Designing a nanobody against a cyanobacterial plasmid stability protein

The target is a putative plasmid stability protein from Cyanophyceae, or possibly one domain of it.

Target sequence: MSYSVFLAPAAERQLKKLPNKVKAQIVPILKTLTDDPHPSGSAKLKGAEDLWKIRKGAYRVIYQIQDKKLTILVVNIAHRRDVYKDKS

Starting nanobody: DVQLVESGGGLVQPGGSLRLSCAASESLDEFTNLAWYRQGPGEQRELVAVIGLFDTKKYADSVKGRFTISRDNAKNMVYLLMSNLRPEDTAVYYCNRYEGIPWGQGTQVTVSS

Folding the sequences together gives this model.
């Protein structure tokens, strides 16, 4: 069963701003989500509407699983410190 | 924002085919989520097809198996190939970024016997 993966506008902008070396680390993780919405290292966000996170090095990917639509919506891709600080 | 201009609509008989085109004013890349929407008479706009990362595609149930979304990033184009058209496919079709907010003029598709 395959999931379609889409970037929310904020995540799209964040991905485009990453250095190419970092993109090369993040893009394979996003591709994994097409076949496995719960890959190793993923964790559910507390109280979330099917929001999940994956850590890769210093970066965090936050995504929503819409099982009925077979859709993964990536809502945030940021440096772990930047994700933390975005809430400030 | 990127300007998207739709074209390729027209009058077609049931069972016929059309290919809609969407020209972008700026470069598209593989990370841009692009979609076709439609709005029929007296109806709300609905998502028809979306093409996302890794050319993953999703379709509304009503068009699955009949419509195909594609893109050509080198030409800054997005397409919707519509086959086996039905009268209920009559609508103004819009191209936009997935959940984008300025809407273009759209292109009218009319399926009539």
């Amino acid at each position: 069963m395959s999931y379609s993966v889409f970037l929310a506008p904020a995540a799209e902008r964040q991905l485009k701003k990453l250095p190419n070396k970092v993109k090369a680390q993040i893009v394979p993780i996003l591709k994994t989500l097409t076949d496995d919405p719960h890959p190793s290292g993923s964790a559910k966000l507390k109280g979330a509407e099917d929001l999940w996170k994956i850590r890769k090095g210093a970066y965090r990917v936050i995504y929503q699983i819409q099982d009925k639509k077979l859709t993964i919506l990536v809502v945030n891709i940021a440096h772990r410190r930047d994700v933390y600080k975005d809430k400030s | 924002d990127v300007q998207l201009v739709e074209s390729g609509g027209g009058l077609v008989q049931p069972g016929g085919s059309l290919r809609l085109s969407c020209a972008a004013s700026e470069s598209l890349d593989e990370f841009t989520n692009l979609a076709w929407y439609r709005q029929g008479p007296g109806e709300q706009r609905e998502l028809v097809a979306v093409i996302g990362l890794f050319d993953t595609k999703k379709y509304a149930d009503s068009v699955k198996g009949r419509f195909t979304i594609s893109r050509d990033n080198a030409k800054n184009m997005v397409y919707l190939l519509m086959s086996n058209l039905r009268p209920e496919d009559t609508a103004v079709y819009y191209c936009n970024r997935y959940e984008g907010i300025p809407w273009g003029q759209g292109t009218q598709v009319t399926v009539s016997s």

The site spans a target strand, Ser4 to Leu7, the neighbouring Thr71 and Leu73, and helical residues including Glu12, Lys16 and Val27. Numbering is sequential along each chain, not an antibody scheme. All structures and outcomes here are predictions, untested by experiment.

Initially, the nanobody's CDR1 loop meets target Glu12 and Lys16, CDR2 lies along the strand, and CDR3 reaches Phe6 and Glu12. Every change is to the nanobody and is made on the incumbent, the best design so far.

Q: What happens with Asn33 to Leu, Gly52 to Gln, Lys58 to Phe and Arg97 to Tyr?

A: Predicted binding is reduced, and the model cannot place the nanobody reliably. The original Asn33 and Lys58 hydrogen-bond to the target backbone, Arg97 forms a salt bridge with target Glu12, and Gly52 grazes the strand. Losing those polar groups may matter, but no single change can be blamed.

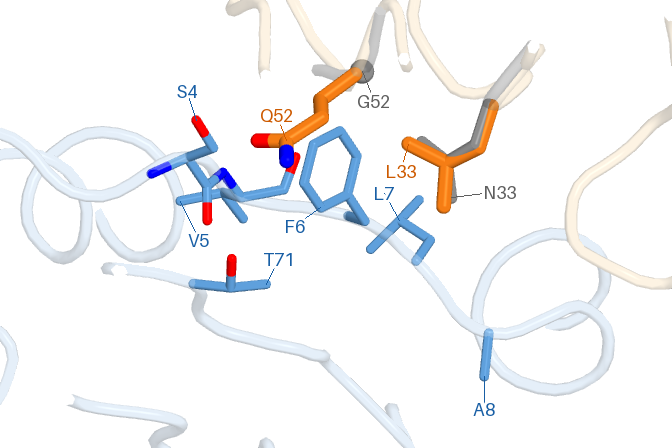
Asn33 to Leu and Gly52 to Gln, overlaid on the earlier pose near target Ser4 to Ala8, with old side chains gray, new ones orange and target residues blue. Each close-up shows one of several predicted models, with close polar atoms joined by dashes; a bond that most other predictions lack is treated as absent in the text.

Q: What about Phe54 to His with Lys58 to Tyr?

A: This is a poorer predicted binder, with an uncertain pose. Phe54 normally rests on target Val27, Leu30 and Lys31, a largely greasy patch that may suit histidine less. Tyrosine also lacks the amine that Lys58 offers the target's Lys69 backbone.

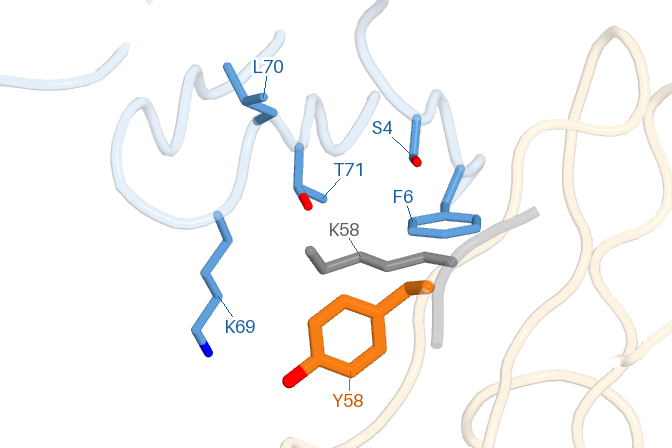
Lys58 to Tyr beside target Phe6, Lys69 and Thr71.

Q: How does Tyr98 to Ile fare?

A: Predicted binding is essentially unchanged, and the starting design stays. Tyr98 packs against target Phe6. Another hydrophobic side chain might serve, though the variant's pose is too uncertain to tell.

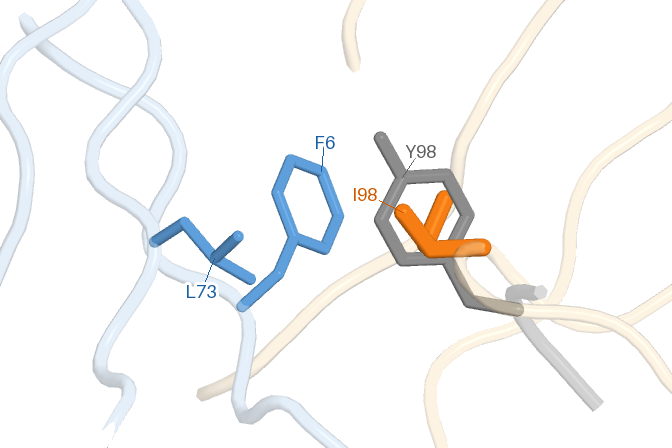
Tyr98 to Ile near target Phe6 and Leu73.

Q: And Asn33 to Thr with Glu99 to Leu?

A: The pair is predicted to bind more tightly and becomes the incumbent. Thr33 retains asparagine's contact with target Phe6 and its hydrogen bond to the Leu7 backbone. In CDR3, Glu99 had no stable partner, whereas Leu99 packs on target Leu73. That hydrophobic pairing plausibly helps, although neither change is tried alone.

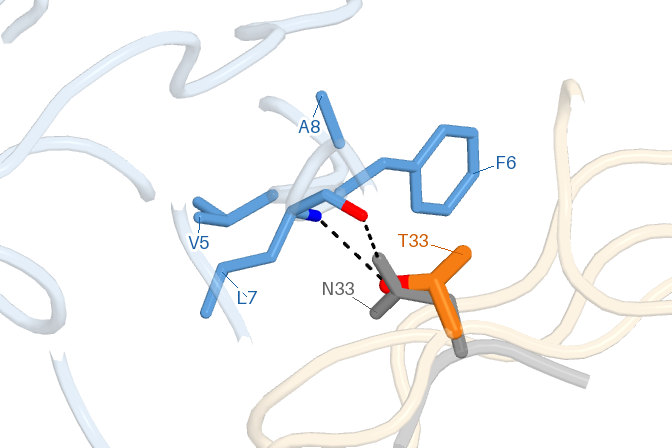
Asn33 to Thr beside target Phe6 and Leu7.

Q: What follows from Phe31 to Trp and Thr32 to Ile?

A: This design is less likely to bind, by the model. Phe31 sits against target Leu15, Lys23 and Val27; tryptophan leaves Val27 and spreads onto Leu7, Glu12 and Lys16. Ile32, having no hydroxyl, loses threonine's hydrogen bonds to target Glu12 and Lys16. Nanobody Leu53 also stops packing on the strand, so the wider reach of Trp31 comes with losses nearby.

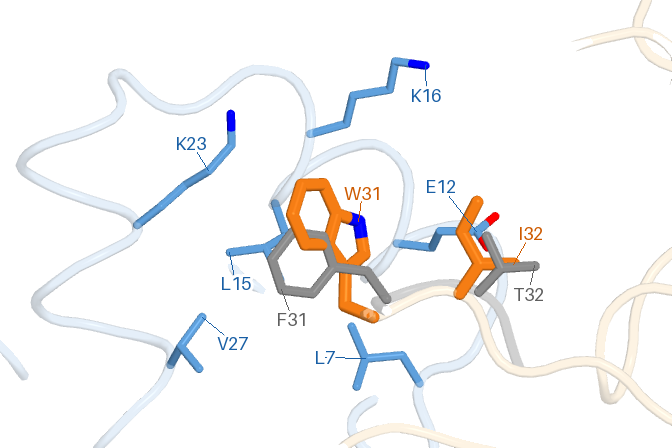
Phe31 to Trp and Thr32 to Ile among target Glu12, Leu15, Lys16 and Lys23.

Q: What if Thr32 to Ile comes with Gly52 to Leu?

A: Predicted binding is greatly reduced, and no dependable pose emerges. The hydroxyl at 32 is gone again, and leucine may crowd the spot where Gly52 skims target Val5 and Phe6.

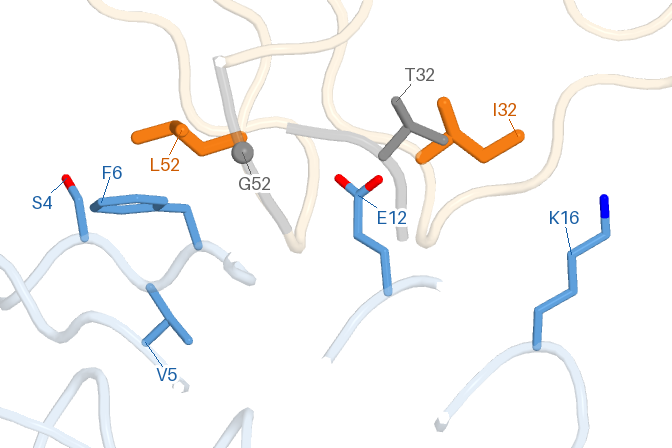
Thr32 to Ile and Gly52 to Leu near target Val5, Phe6, Glu12 and Lys16.

Q: What does Tyr98 to Arg do?

A: It makes a far poorer predicted binder, whose placement is unresolved. In the incumbent, Tyr98 covers target Phe6 and Leu73. Since isoleucine was tolerated on the starting design, the likely problem is putting a charge against this hydrophobic surface.

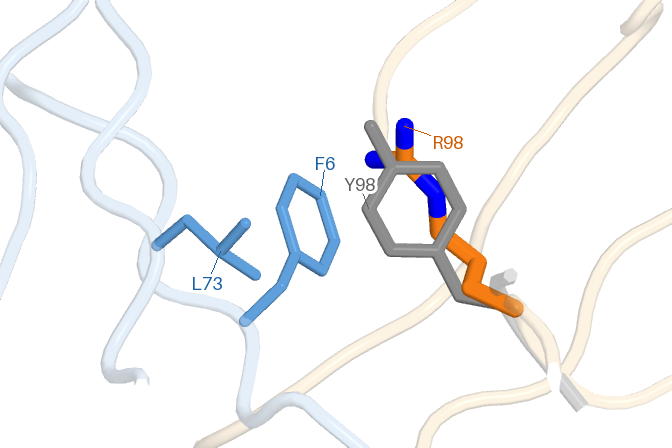
Tyr98 to Arg beside target Phe6 and Leu73.

Q: How about Thr32 to Arg with Phe54 to Glu?

A: Predicted binding stays about level, so neither is kept. Arg32 loses threonine's hydrogen bonds and brings positive charge near target Lys16. Glu54 gives up packing on target Val27, Leu30 and Thr34 but forms a salt bridge with Lys31, as does nanobody Glu30. Nanobody Arg97 loses its bridge to target Glu12. The gains and losses may roughly cancel.

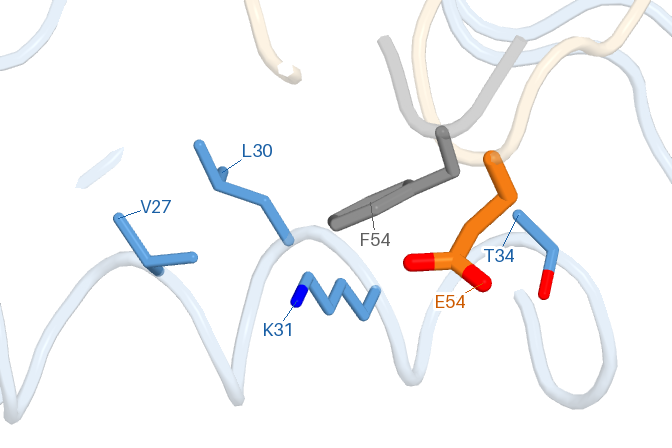
Phe54 to Glu facing target Val27, Leu30, Lys31 and Thr34.

Q: What is the effect of Lys58 to Asn?

A: Predicted binding is improved, giving a new incumbent. Like lysine, Asn58 touches target Phe6 and hydrogen-bonds to the Lys69 backbone. It no longer packs on target Ser4, but adds a hydrogen bond to Thr71. A short amide, able both to donate and accept, seems well matched to this polar spot.

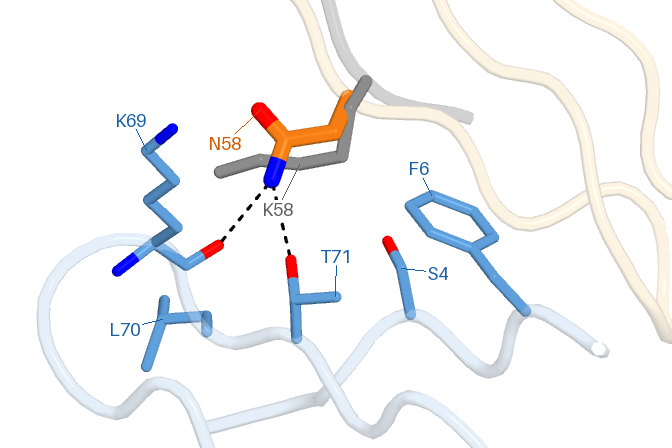
Lys58 to Asn near target Ser4, Phe6, Lys69 and Thr71.

Q: What comes of Phe31 to Pro and Leu53 to Phe?

A: The nanobody is predicted to bind much more weakly, with no trustworthy pose. Proline may distort CDR1 where Phe31 lay on the target's helices. Leu53 pairs its backbone with target Val5 and fits against Leu7 and Leu30, where a ring could be too bulky.

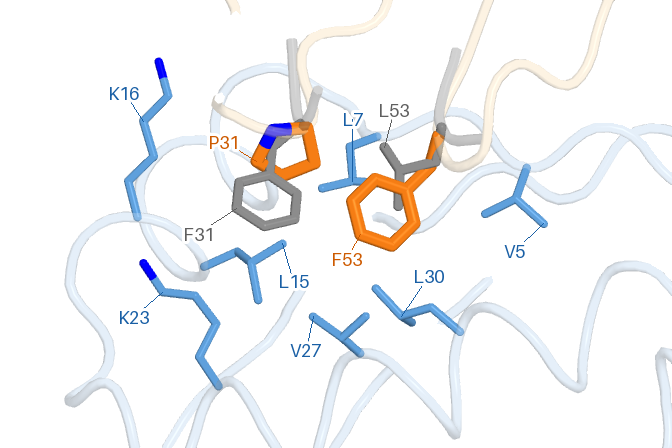
Leu53 to Phe and Phe31 to Pro around target Val5, Leu7, Leu15 and Leu30.

Q: And Thr32 to Ser with Lys57 to Ile?

A: This is a better predicted binder, and both changes carry forward. Ser32 preserves the hydrogen bonds to target Glu12 and Lys16 without threonine's packing on Glu12. Ile57 only brushes target Ser4, to which Lys57 made a backbone hydrogen bond, while nanobody Asn58 now bonds to Ser4. These contacts do not clearly explain the gain.

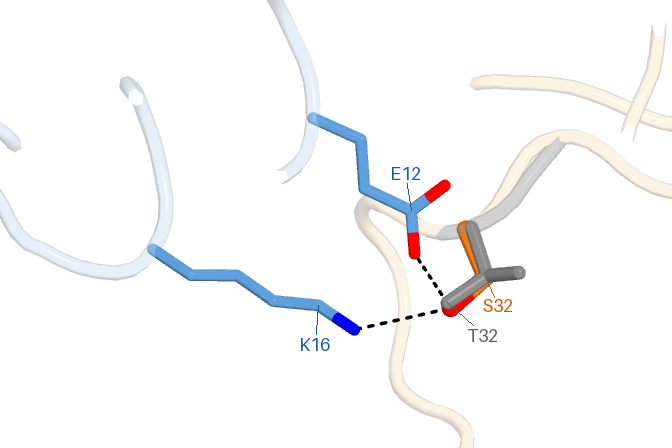
Thr32 to Ser beside target Glu12 and Lys16.

Q: Where do Thr33 to Leu and Leu53 to Phe lead?

A: The design is far less likely to bind, by the model, and its pose is doubtful. Leucine lacks the hydroxyl Thr33 offers the target's Leu7 backbone, and both changes add bulk against the strand. Each also appeared in an earlier setback, but never alone.

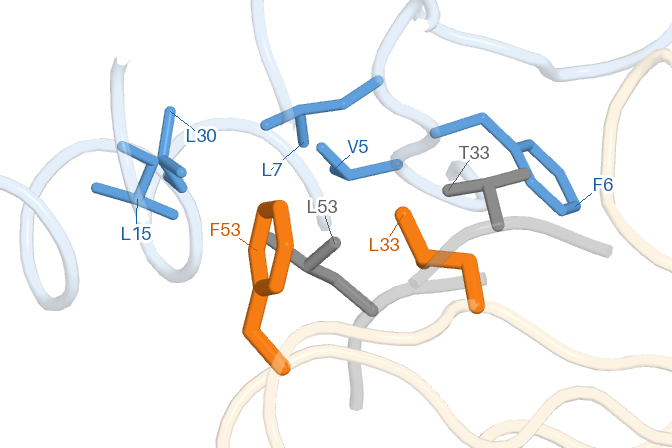
Leu53 to Phe and Thr33 to Leu along target Val5, Phe6 and Leu7.

Q: What about Thr33 to Gln with Arg97 to Gln?

A: Predicted binding is reduced. Gln33 keeps threonine's contacts and adds hydrogen bonds to target Glu12. Gln97 touches target Pro9 and replaces arginine's salt bridge to Glu12 with a hydrogen bond. Meanwhile, nanobody Asp29 loses its bridge to target Lys16, Ser32 its bond to Glu12, and Leu53 its packing on Val5. The new neutral bonds apparently do not compensate.

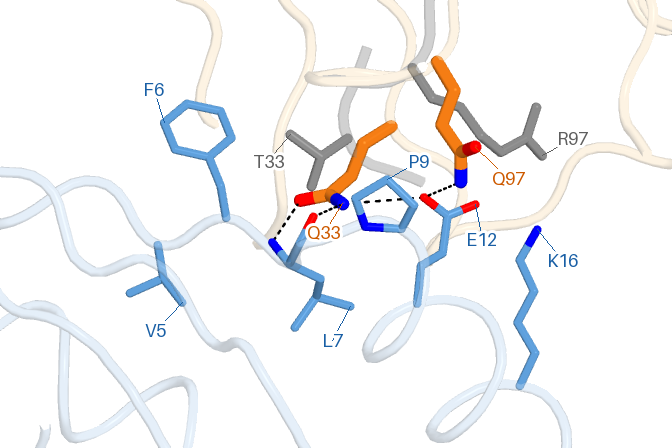
Thr33 to Gln and Arg97 to Gln near target Leu7, Pro9, Glu12 and Lys16.

Q: How do Leu28 to Ile, Glu30 to Asp, Phe31 to Leu and Thr56 to Ser fare?

A: Together they are predicted to bind more tightly, and this becomes the incumbent. Positions 28 and 30 have no lasting target contact before or after. Leu31 holds target Leu15 and Lys23 but releases Lys16 and Val27. Ser56 keeps its hydrogen bond to the target's Val5 backbone and adds packing on Phe6.

Elsewhere, the nanobody's Thr33 backbone bonds to target Glu12 and Phe54 reaches Val5, while Leu53 leaves target Leu30 and Asn58 leaves Lys69. Smaller side chains may let the loops settle differently, but the credit cannot be divided.

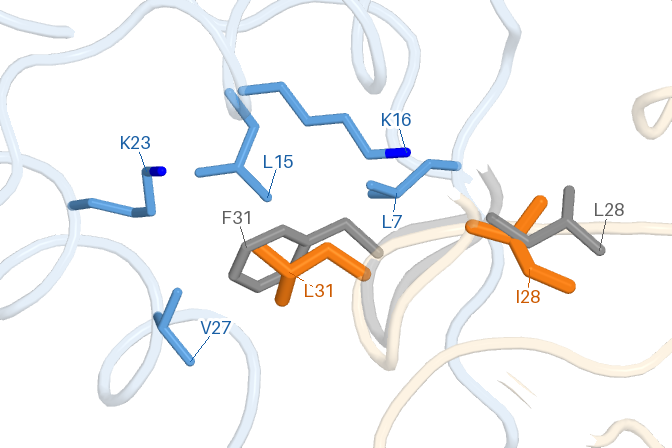
Phe31 to Leu and Leu28 to Ile near target Leu15, Lys16, Lys23 and Val27.

Q: What happens with Thr33 to Ser?

A: Predicted binding is about the same, and threonine stays. Serine still packs on target Phe6 and Leu7 and bonds to the Leu7 backbone. Only the backbone hydrogen bond to target Glu12 disappears, suggesting that this bond and threonine's methyl are dispensable.

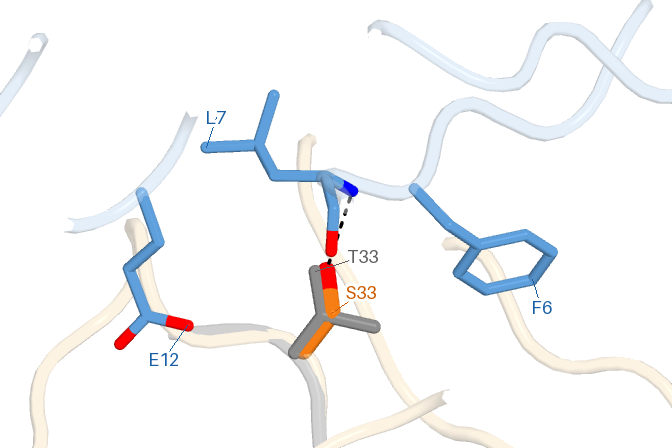
Thr33 to Ser beside target Phe6, Leu7 and Glu12.

Q: And Ile57 to Tyr, Asn58 to Val, Tyr98 to Met and Gly100 to Val?

A: The result is a much poorer predicted binder. Tyr57 stays peripheral, like isoleucine. Val58 still touches target Phe6 but forfeits the hydrogen bonds to Ser4 and Thr71, and Met98 abandons Phe6 and Leu73. Val100 packs on target Pro9, which glycine only grazed, but this probably cannot offset the losses at 58 and 98.

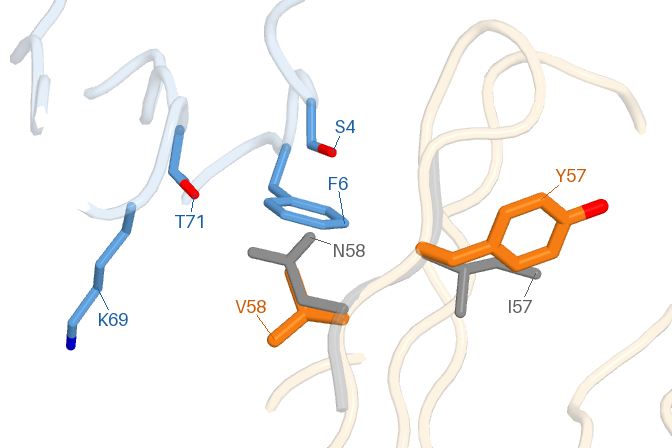
Asn58 to Val and Ile57 to Tyr near target Ser4, Phe6 and Thr71.

The best design overall carries Ile28, Asp30, Leu31, Ser32, Thr33, Ser56, Ile57, Asn58 and Leu99. It is a far better predicted binder than the start, with a confidently modelled interface.

Final nanobody: DVQLVESGGGLVQPGGSLRLSCAASESIDDLSTLAWYRQGPGEQRELVAVIGLFDSINYADSVKGRFTISRDNAKNMVYLLMSNLRPEDTAVYYCNRYLGIPWGQGTQVTVSS

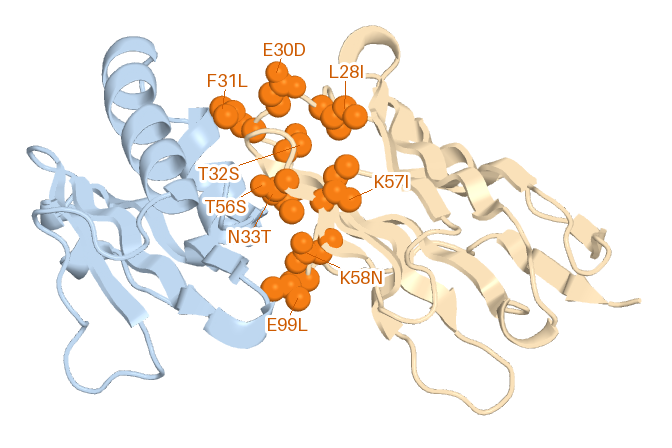
The final complex, with the target pale blue, the nanobody pale orange and changed side chains as orange spheres.

The predictions favor hydrophobic cover for target Phe6 and Leu73, supplied by nanobody Val50, Tyr98 and Leu99, and for the target's helices, supplied by Leu31 and Phe54. Along the strand, they favor Leu53 pairing with the target's Val5 backbone and small polar side chains: threonine or serine at nanobody position 33, serine at 56 and asparagine at 58. Target Glu12 and Lys16 are well served by nanobody Ser32, Arg97 and Asp29.

The clearest thing to avoid is arginine at 98. On weaker evidence from combined changes, the predictions also disfavor bulk at 52, phenylalanine at 53, proline or tryptophan at 31, replacing Arg97, and hydrophobic side chains at 32, 33 or 58.